The target was a MafI family immunity protein from Actinomycetes.

Target sequence: MIRPEVADFTALGKLPSEDGEPDEALEEAVERAGALLDLIERPVTDEEAHALADCFGDDECFGVAWVLLHLIETAPHAREDQPEAARRWRDGLTSQYSRRRS

Starting nanobody, numbered sequentially along the chain: QLQLQESGPGLVKPSETLSLTCTVSGGSVRTWVYAWGWIRQPPGKGLEWIGHIYHTGSTEYNPSLENRVTISVDTSKNQFSLKLSSVTAADTAVYYCARFYRKTDRVTHRGQGTLVTVSS

Folding the sequences together gives this model.
């Protein structure tokens, strides 16, 4: 079963990229995503973790994506059954850190 | 509408702690896109970045001050604060609270500033 507050977040789709031009639309999208994540009480179920994992975008999304990852990690079987999309996002981010963060 | 207002004592004795609060109105300190922080301008000198905080509590400080600076945020009061310990006359300045765009550290909004004098 997926709680309504989890479904509300996943309905937004993928998190916006932080690499876009700073504008009002980007700000509103990021703030909405963060606000909806804040409504989700921990822990999540394994089913919820898999649904949430579909929401990763291309980067950290001003830190929102880290909150998403840590939320997914609260699922009962997160260590042995981590959603593949969450793993791919973390692996891609590690490559970005080694290439461009200074 | 977004407004930032500094408050706190204008006179601090040497070796004591300077303490300021910024009250935010017309917007929320709970924001992912922005950071909240402090800059200062000593008399006759340029602006100096002190540090900033994200609503999650994560901080970044000017390395020259980091041993003496604490910035904190209180989302329930829509405020953030500065504590600068062990002050000397060199810390006399106009202190501004500010909102920064997180990706570039550009100041988007700034308070009017408050003069803090460090004197015996």

All structures and binding outcomes here were computed predictions of the interface, untested by experiment.

The first candidate changed the binder's tyrosine 101 to aspartate, in CDR3, and was far less likely to bind, by the model. Tyr101 had rested against the target's Pro22 and Phe62, whereas the aspartate version could not be placed reliably. Trading a ring for a negative charge probably suited this acidic surface poorly.

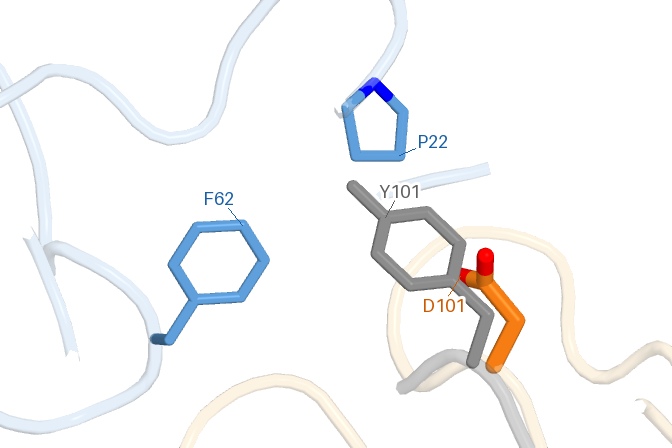
Tyrosine 101 to aspartate, with the old side chain gray, the new one orange, and target Pro22 and Phe62 blue. Here and below, any dashes link polar atoms that lie close in one sampled model; the text goes by what most predictions agree on, which may be fewer bonds.

Changing lysine 103 to asparagine, also in CDR3, left predicted affinity about level. A salt bridge to target Glu18 gave way to a hydrogen bond with its backbone. Binder Arg106 gained a salt bridge to target Glu21, and Tyr101 exchanged its contact with Phe62 for one with Glu21. Gains and losses apparently cancelled, and the starting design remained the current lead.

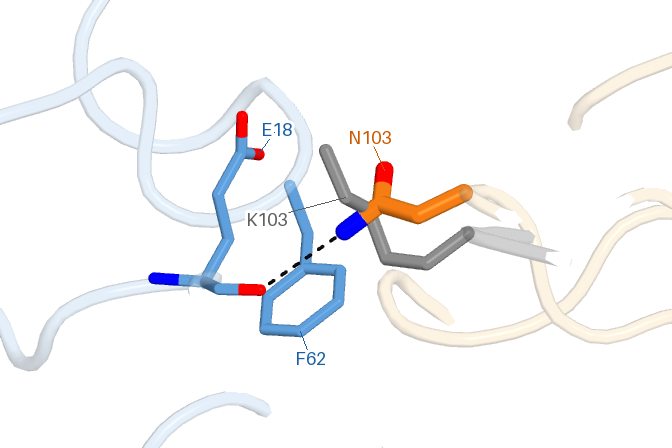
Lysine 103 to asparagine, beside target Glu18 and Phe62.

In CDR1, valine 33 to asparagine was predicted to weaken binding severely. The valine had nestled against target Glu27, Val30 and Phe62, with a backbone hydrogen bond to Glu31. No dependable binding arrangement emerged with asparagine, plausibly because a polar amide was costly to bury there.

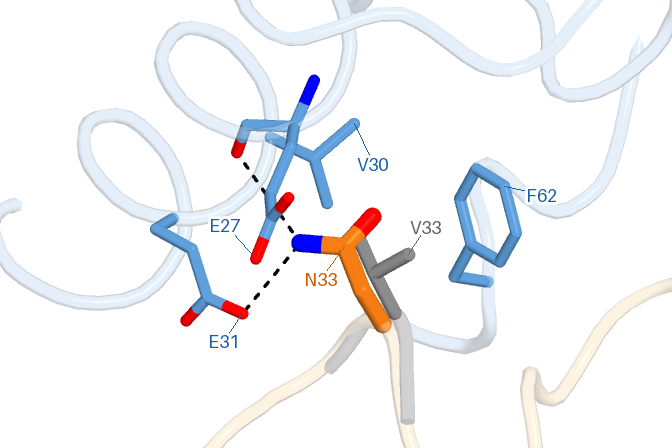
Valine 33 to asparagine, among target Glu27, Val30, Glu31 and Phe62.

Pairing tryptophan 32 to tyrosine with valine 33 to glycine was computed to be highly unfavorable. Binder Trp32 had spread across target Val30, Glu31, Gly34, Phe62, Gly63, Val64 and Val67. With a smaller ring there and no side chain next door, the complex became uncertain. Lost nonpolar surface was a likely cause, though the blame could not be divided.

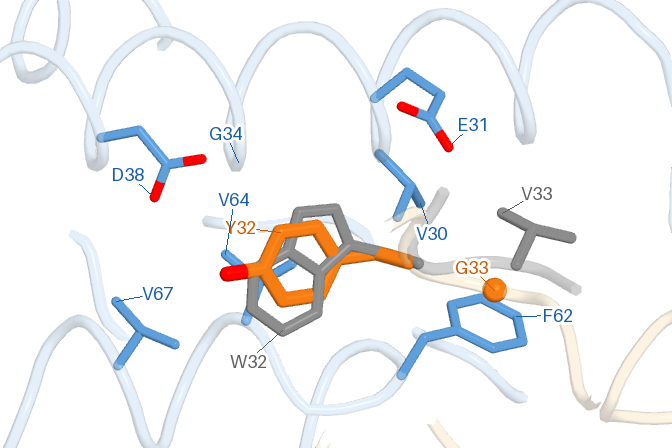
Tryptophan 32 to tyrosine and valine 33 to glycine, facing target Val30, Glu31, Gly34, Phe62, Val64 and Val67.

Valine 33 to isoleucine made little difference to predicted binding. The longer side chain kept valine's contacts and reached target Pro22, while binder Tyr101 hydrogen-bonded to the backbone of target Gly20 and Arg106 paired with Glu21. A nonpolar replacement was thus tolerated, but it was not carried forward.

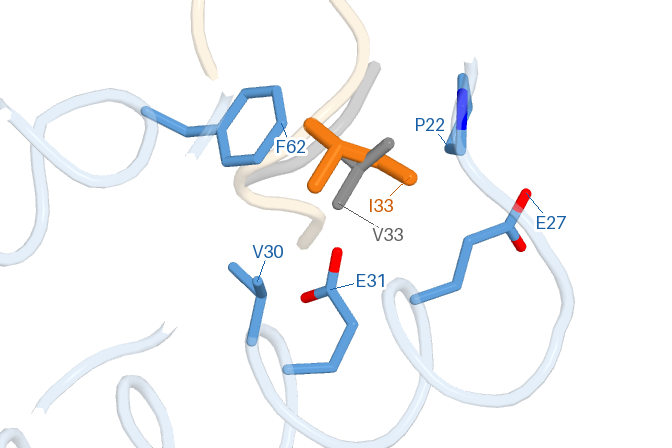
Valine 33 to isoleucine, with target Pro22, Glu27, Val30 and Phe62.

The next candidate combined threonine 31 to valine with tyrosine 34 to phenylalanine, and expected affinity held steady. Each change removed a hydroxyl, giving up hydrogen bonds to target Glu31 and Glu27, respectively, while the new side chains lay against those same glutamates. The bonds seemed dispensable, perhaps because water competed for them. Neither change was kept.

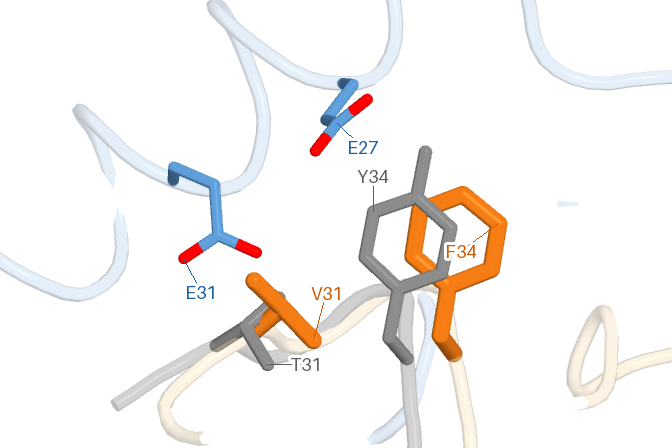
Threonine 31 to valine and tyrosine 34 to phenylalanine, against target Glu27 and Glu31.

Lysine 103 to arginine was computed to be roughly neutral. Arginine touched target Glu18 without the salt bridge, a loss possibly offset by new links from binder Tyr101 to the Gly20 backbone and from Arg106 to Glu21. The starting design was still the current lead.

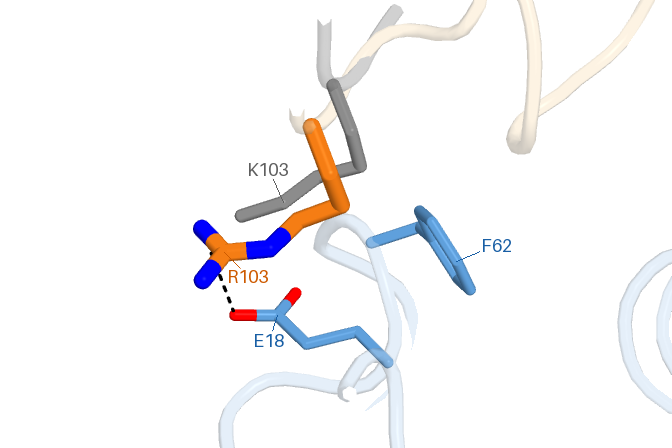
Lysine 103 to arginine, near target Glu18 and Phe62.

With valine 33 to phenylalanine and aspartate 105 to glycine together, predicted affinity rose, making this candidate the current lead. Phe33 retained valine's contacts and extended to target Pro22 and Leu26, apparently filling the nonpolar patch more completely. Binder position 105 had no persistent target contact before or after, but glycine might have eased charge repulsion or loosened CDR3. Neither change was tested alone, so the credit belonged to the pair.

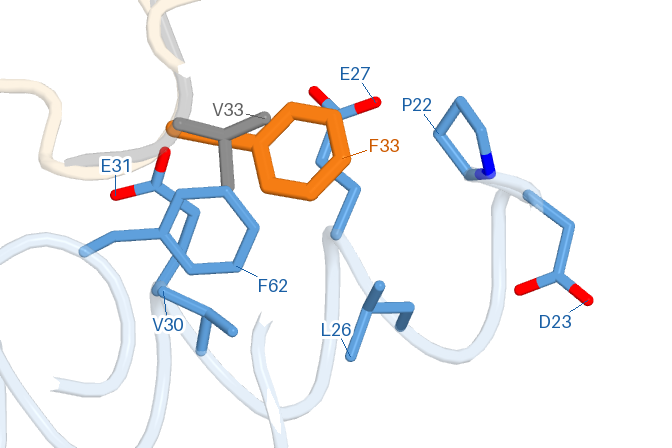
Valine 33 to phenylalanine, among target Pro22, Leu26, Glu27, Val30 and Phe62.

On this background, lysine 103 to arginine left modelled binding essentially unchanged and was set aside. Lys103 had by now formed its salt bridge with target Asp19. Arginine bridged to both Glu18 and Asp19 and hydrogen-bonded to the Glu18 backbone, yet these additions brought no evident benefit.

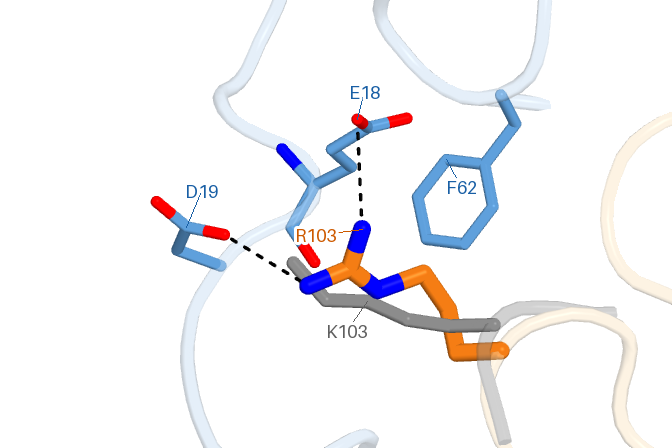
Lysine 103 to arginine, beside target Glu18, Asp19 and Phe62.

Threonine 31 to lysine was expected to enhance affinity, and it joined the current lead. Where threonine had hydrogen-bonded to target Glu31, lysine lay against it, and binder Trp32 gained packing on the same residue. A positive charge may have suited the acidic helix, but no salt bridge appeared, so the contacts explained the gain only partly.

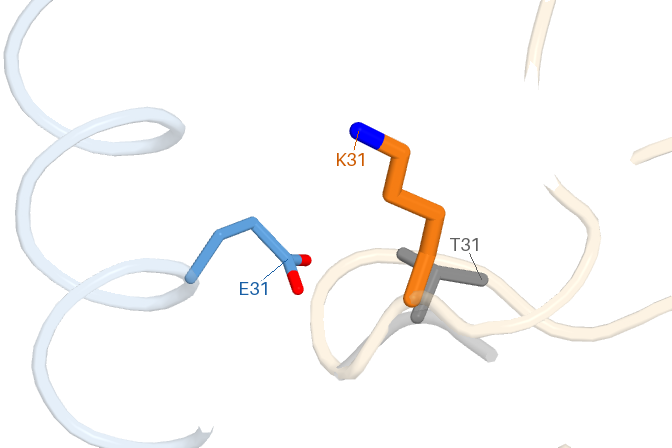
Threonine 31 to lysine, next to target Glu31.

Predicted affinity fell steeply when arginine 30 to serine was combined with tyrosine 101 to threonine. Arg30 had formed a salt bridge with target Asp38, whereas serine merely grazed Glu31. Thr101 lost the ring's hold on target Pro22 and Phe62, and the nanobody shifted position. Either loss could have been responsible, and both changes were dropped.

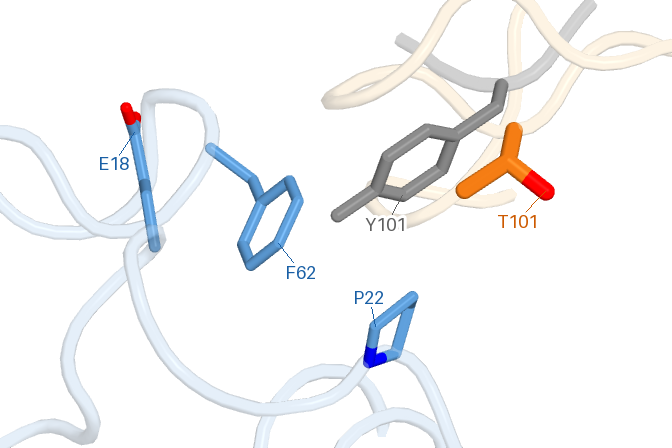
Tyrosine 101 to threonine, with target Glu18, Pro22 and Phe62.

Lysine 103 to asparagine, made on the current lead, was predicted to strengthen binding greatly and was carried forward. Asparagine gave up the salt bridge to target Asp19, kept the hydrogen bond to the Glu18 backbone, added one to the Gly20 backbone and touched Phe62. Binder Thr104 settled against Pro22 and Arg106 paired with Glu21, while Tyr101 left Phe62. The short amide probably drew CDR3 snugly against the target loop. The same change had been neutral in the starting design, where the Gly20 bond and Thr104 contact did not form, so its value apparently depended on the intervening changes.

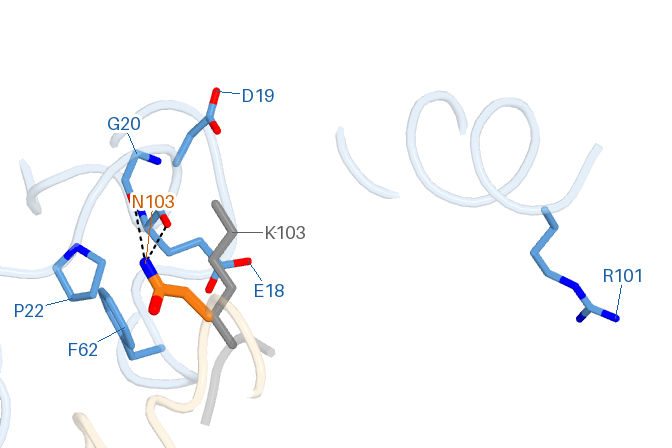
Lysine 103 to asparagine, alongside target Glu18, Asp19, Gly20, Pro22 and Phe62.

Phenylalanine 33 to histidine made the nanobody much less likely to bind, by the model. The phenyl ring had contacted target Pro22, Leu26, Glu27, Val30 and Phe62, but histidine yielded no trustworthy placement. As with asparagine at this position, polarity seemed the likely problem, and aromatic character did not compensate.

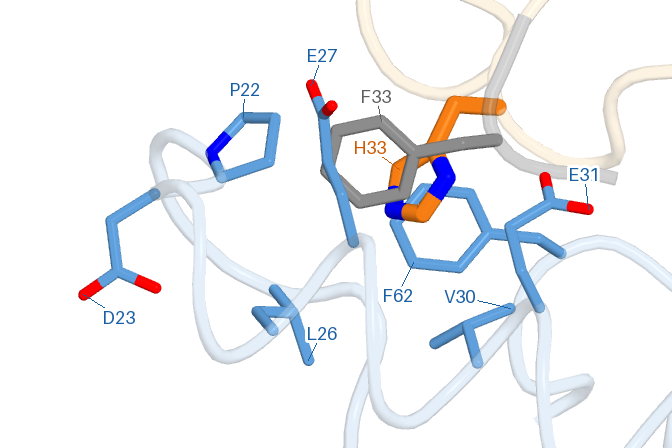
Phenylalanine 33 to histidine, amid target Pro22, Leu26, Glu27, Val30 and Phe62.

Phenylalanine 33 to tyrosine was expected to reduce affinity, so phenylalanine stayed. Tyrosine preserved the ring's contacts and even added a hydrogen bond to the backbone of target Asp23. The contacts did not explain the decline, though stripping water from the hydroxyl may have cost more than the bond returned.

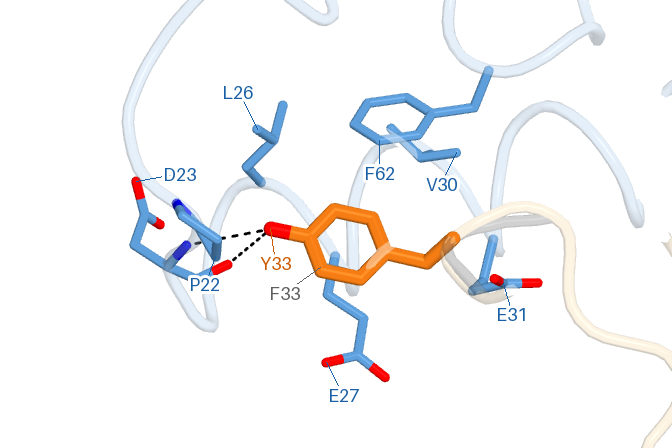
Phenylalanine 33 to tyrosine, with target Pro22, Asp23, Leu26, Val30 and Phe62.

Asparagine 103 to glycine was computed to be unfavorable and was not retained. Glycine only brushed target Phe62, and the hydrogen bonds to the Glu18 and Gly20 backbones vanished. Binder Tyr101 returned to Phe62, but Thr104 and Arg106 let go of Pro22 and Glu21, suggesting that the asparagine had organized its neighbors.

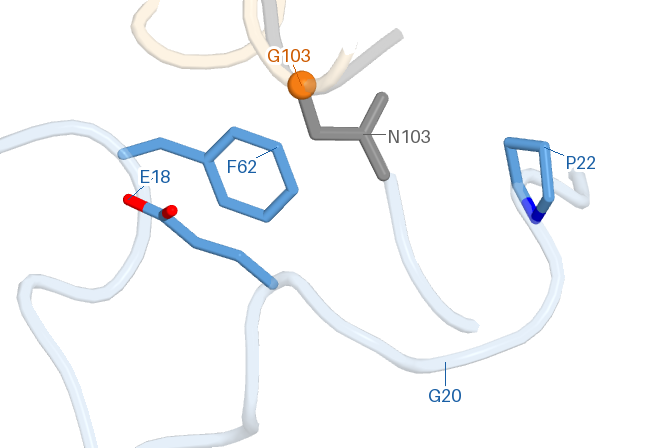
Asparagine 103 to glycine, near target Glu18, Gly20, Pro22 and Phe62.

With asparagine 103 to arginine, predicted affinity fell sharply. Arginine kept the hydrogen bond to the target's Glu18 backbone but lost Gly20 and Phe62. Binder Thr104 and Arg106 again disengaged as Tyr101 regained Phe62. Like lysine, arginine was probably too long for the fit that asparagine allowed.

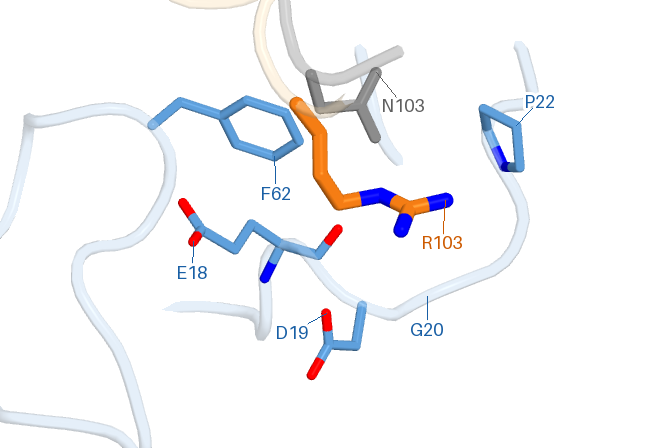
Asparagine 103 to arginine, facing target Glu18, Asp19, Gly20, Pro22 and Phe62.

The best design overall therefore carried threonine 31 to lysine, valine 33 to phenylalanine, lysine 103 to asparagine and aspartate 105 to glycine. Its interface was confidently predicted, and by the model it was far more likely to bind than the starting nanobody.

Final sequence: QLQLQESGPGLVKPSETLSLTCTVSGGSVRKWFYAWGWIRQPPGKGLEWIGHIYHTGSTEYNPSLENRVTISVDTSKNQFSLKLSSVTAADTAVYYCARFYRNTGRVTHRGQGTLVTVSS

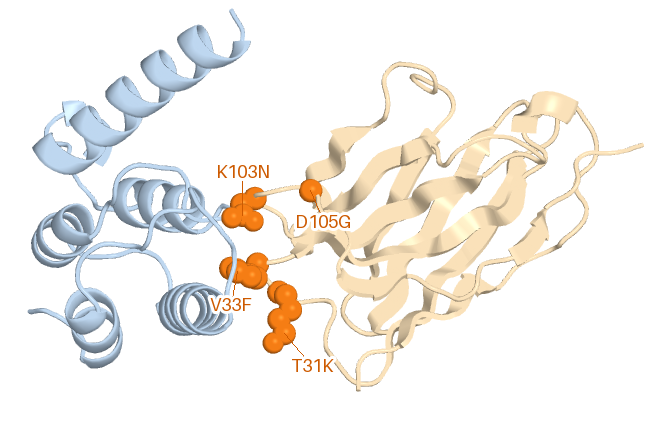
The final complex, with the target pale blue, the binder pale orange and side chains that differ from the start as orange spheres.

Against this target, the predictions favored a CDR1 with large hydrophobic rings: Trp32 across the target's Gly34, Phe62, Val64 and Val67, and Phe33 against Pro22, Leu26, Val30 and Phe62. Beside them, lysine was preferred to threonine at binder position 31, and Arg30 paired with target Asp38, although its contribution, like that of Trp32, was never isolated. In CDR3 they favored Tyr101 on target Pro22 and, with the other retained changes present, a short neutral amide at 103 bonded to the target's Glu18 and Gly20 backbones, supported by binder Thr104 and Arg106. They disfavored polar groups at 33, even tyrosine's hydroxyl, candidates that shrank the rings at 32 or 101, and glycine or a long basic side chain in place of Asn103, however inviting the acidic loop looked.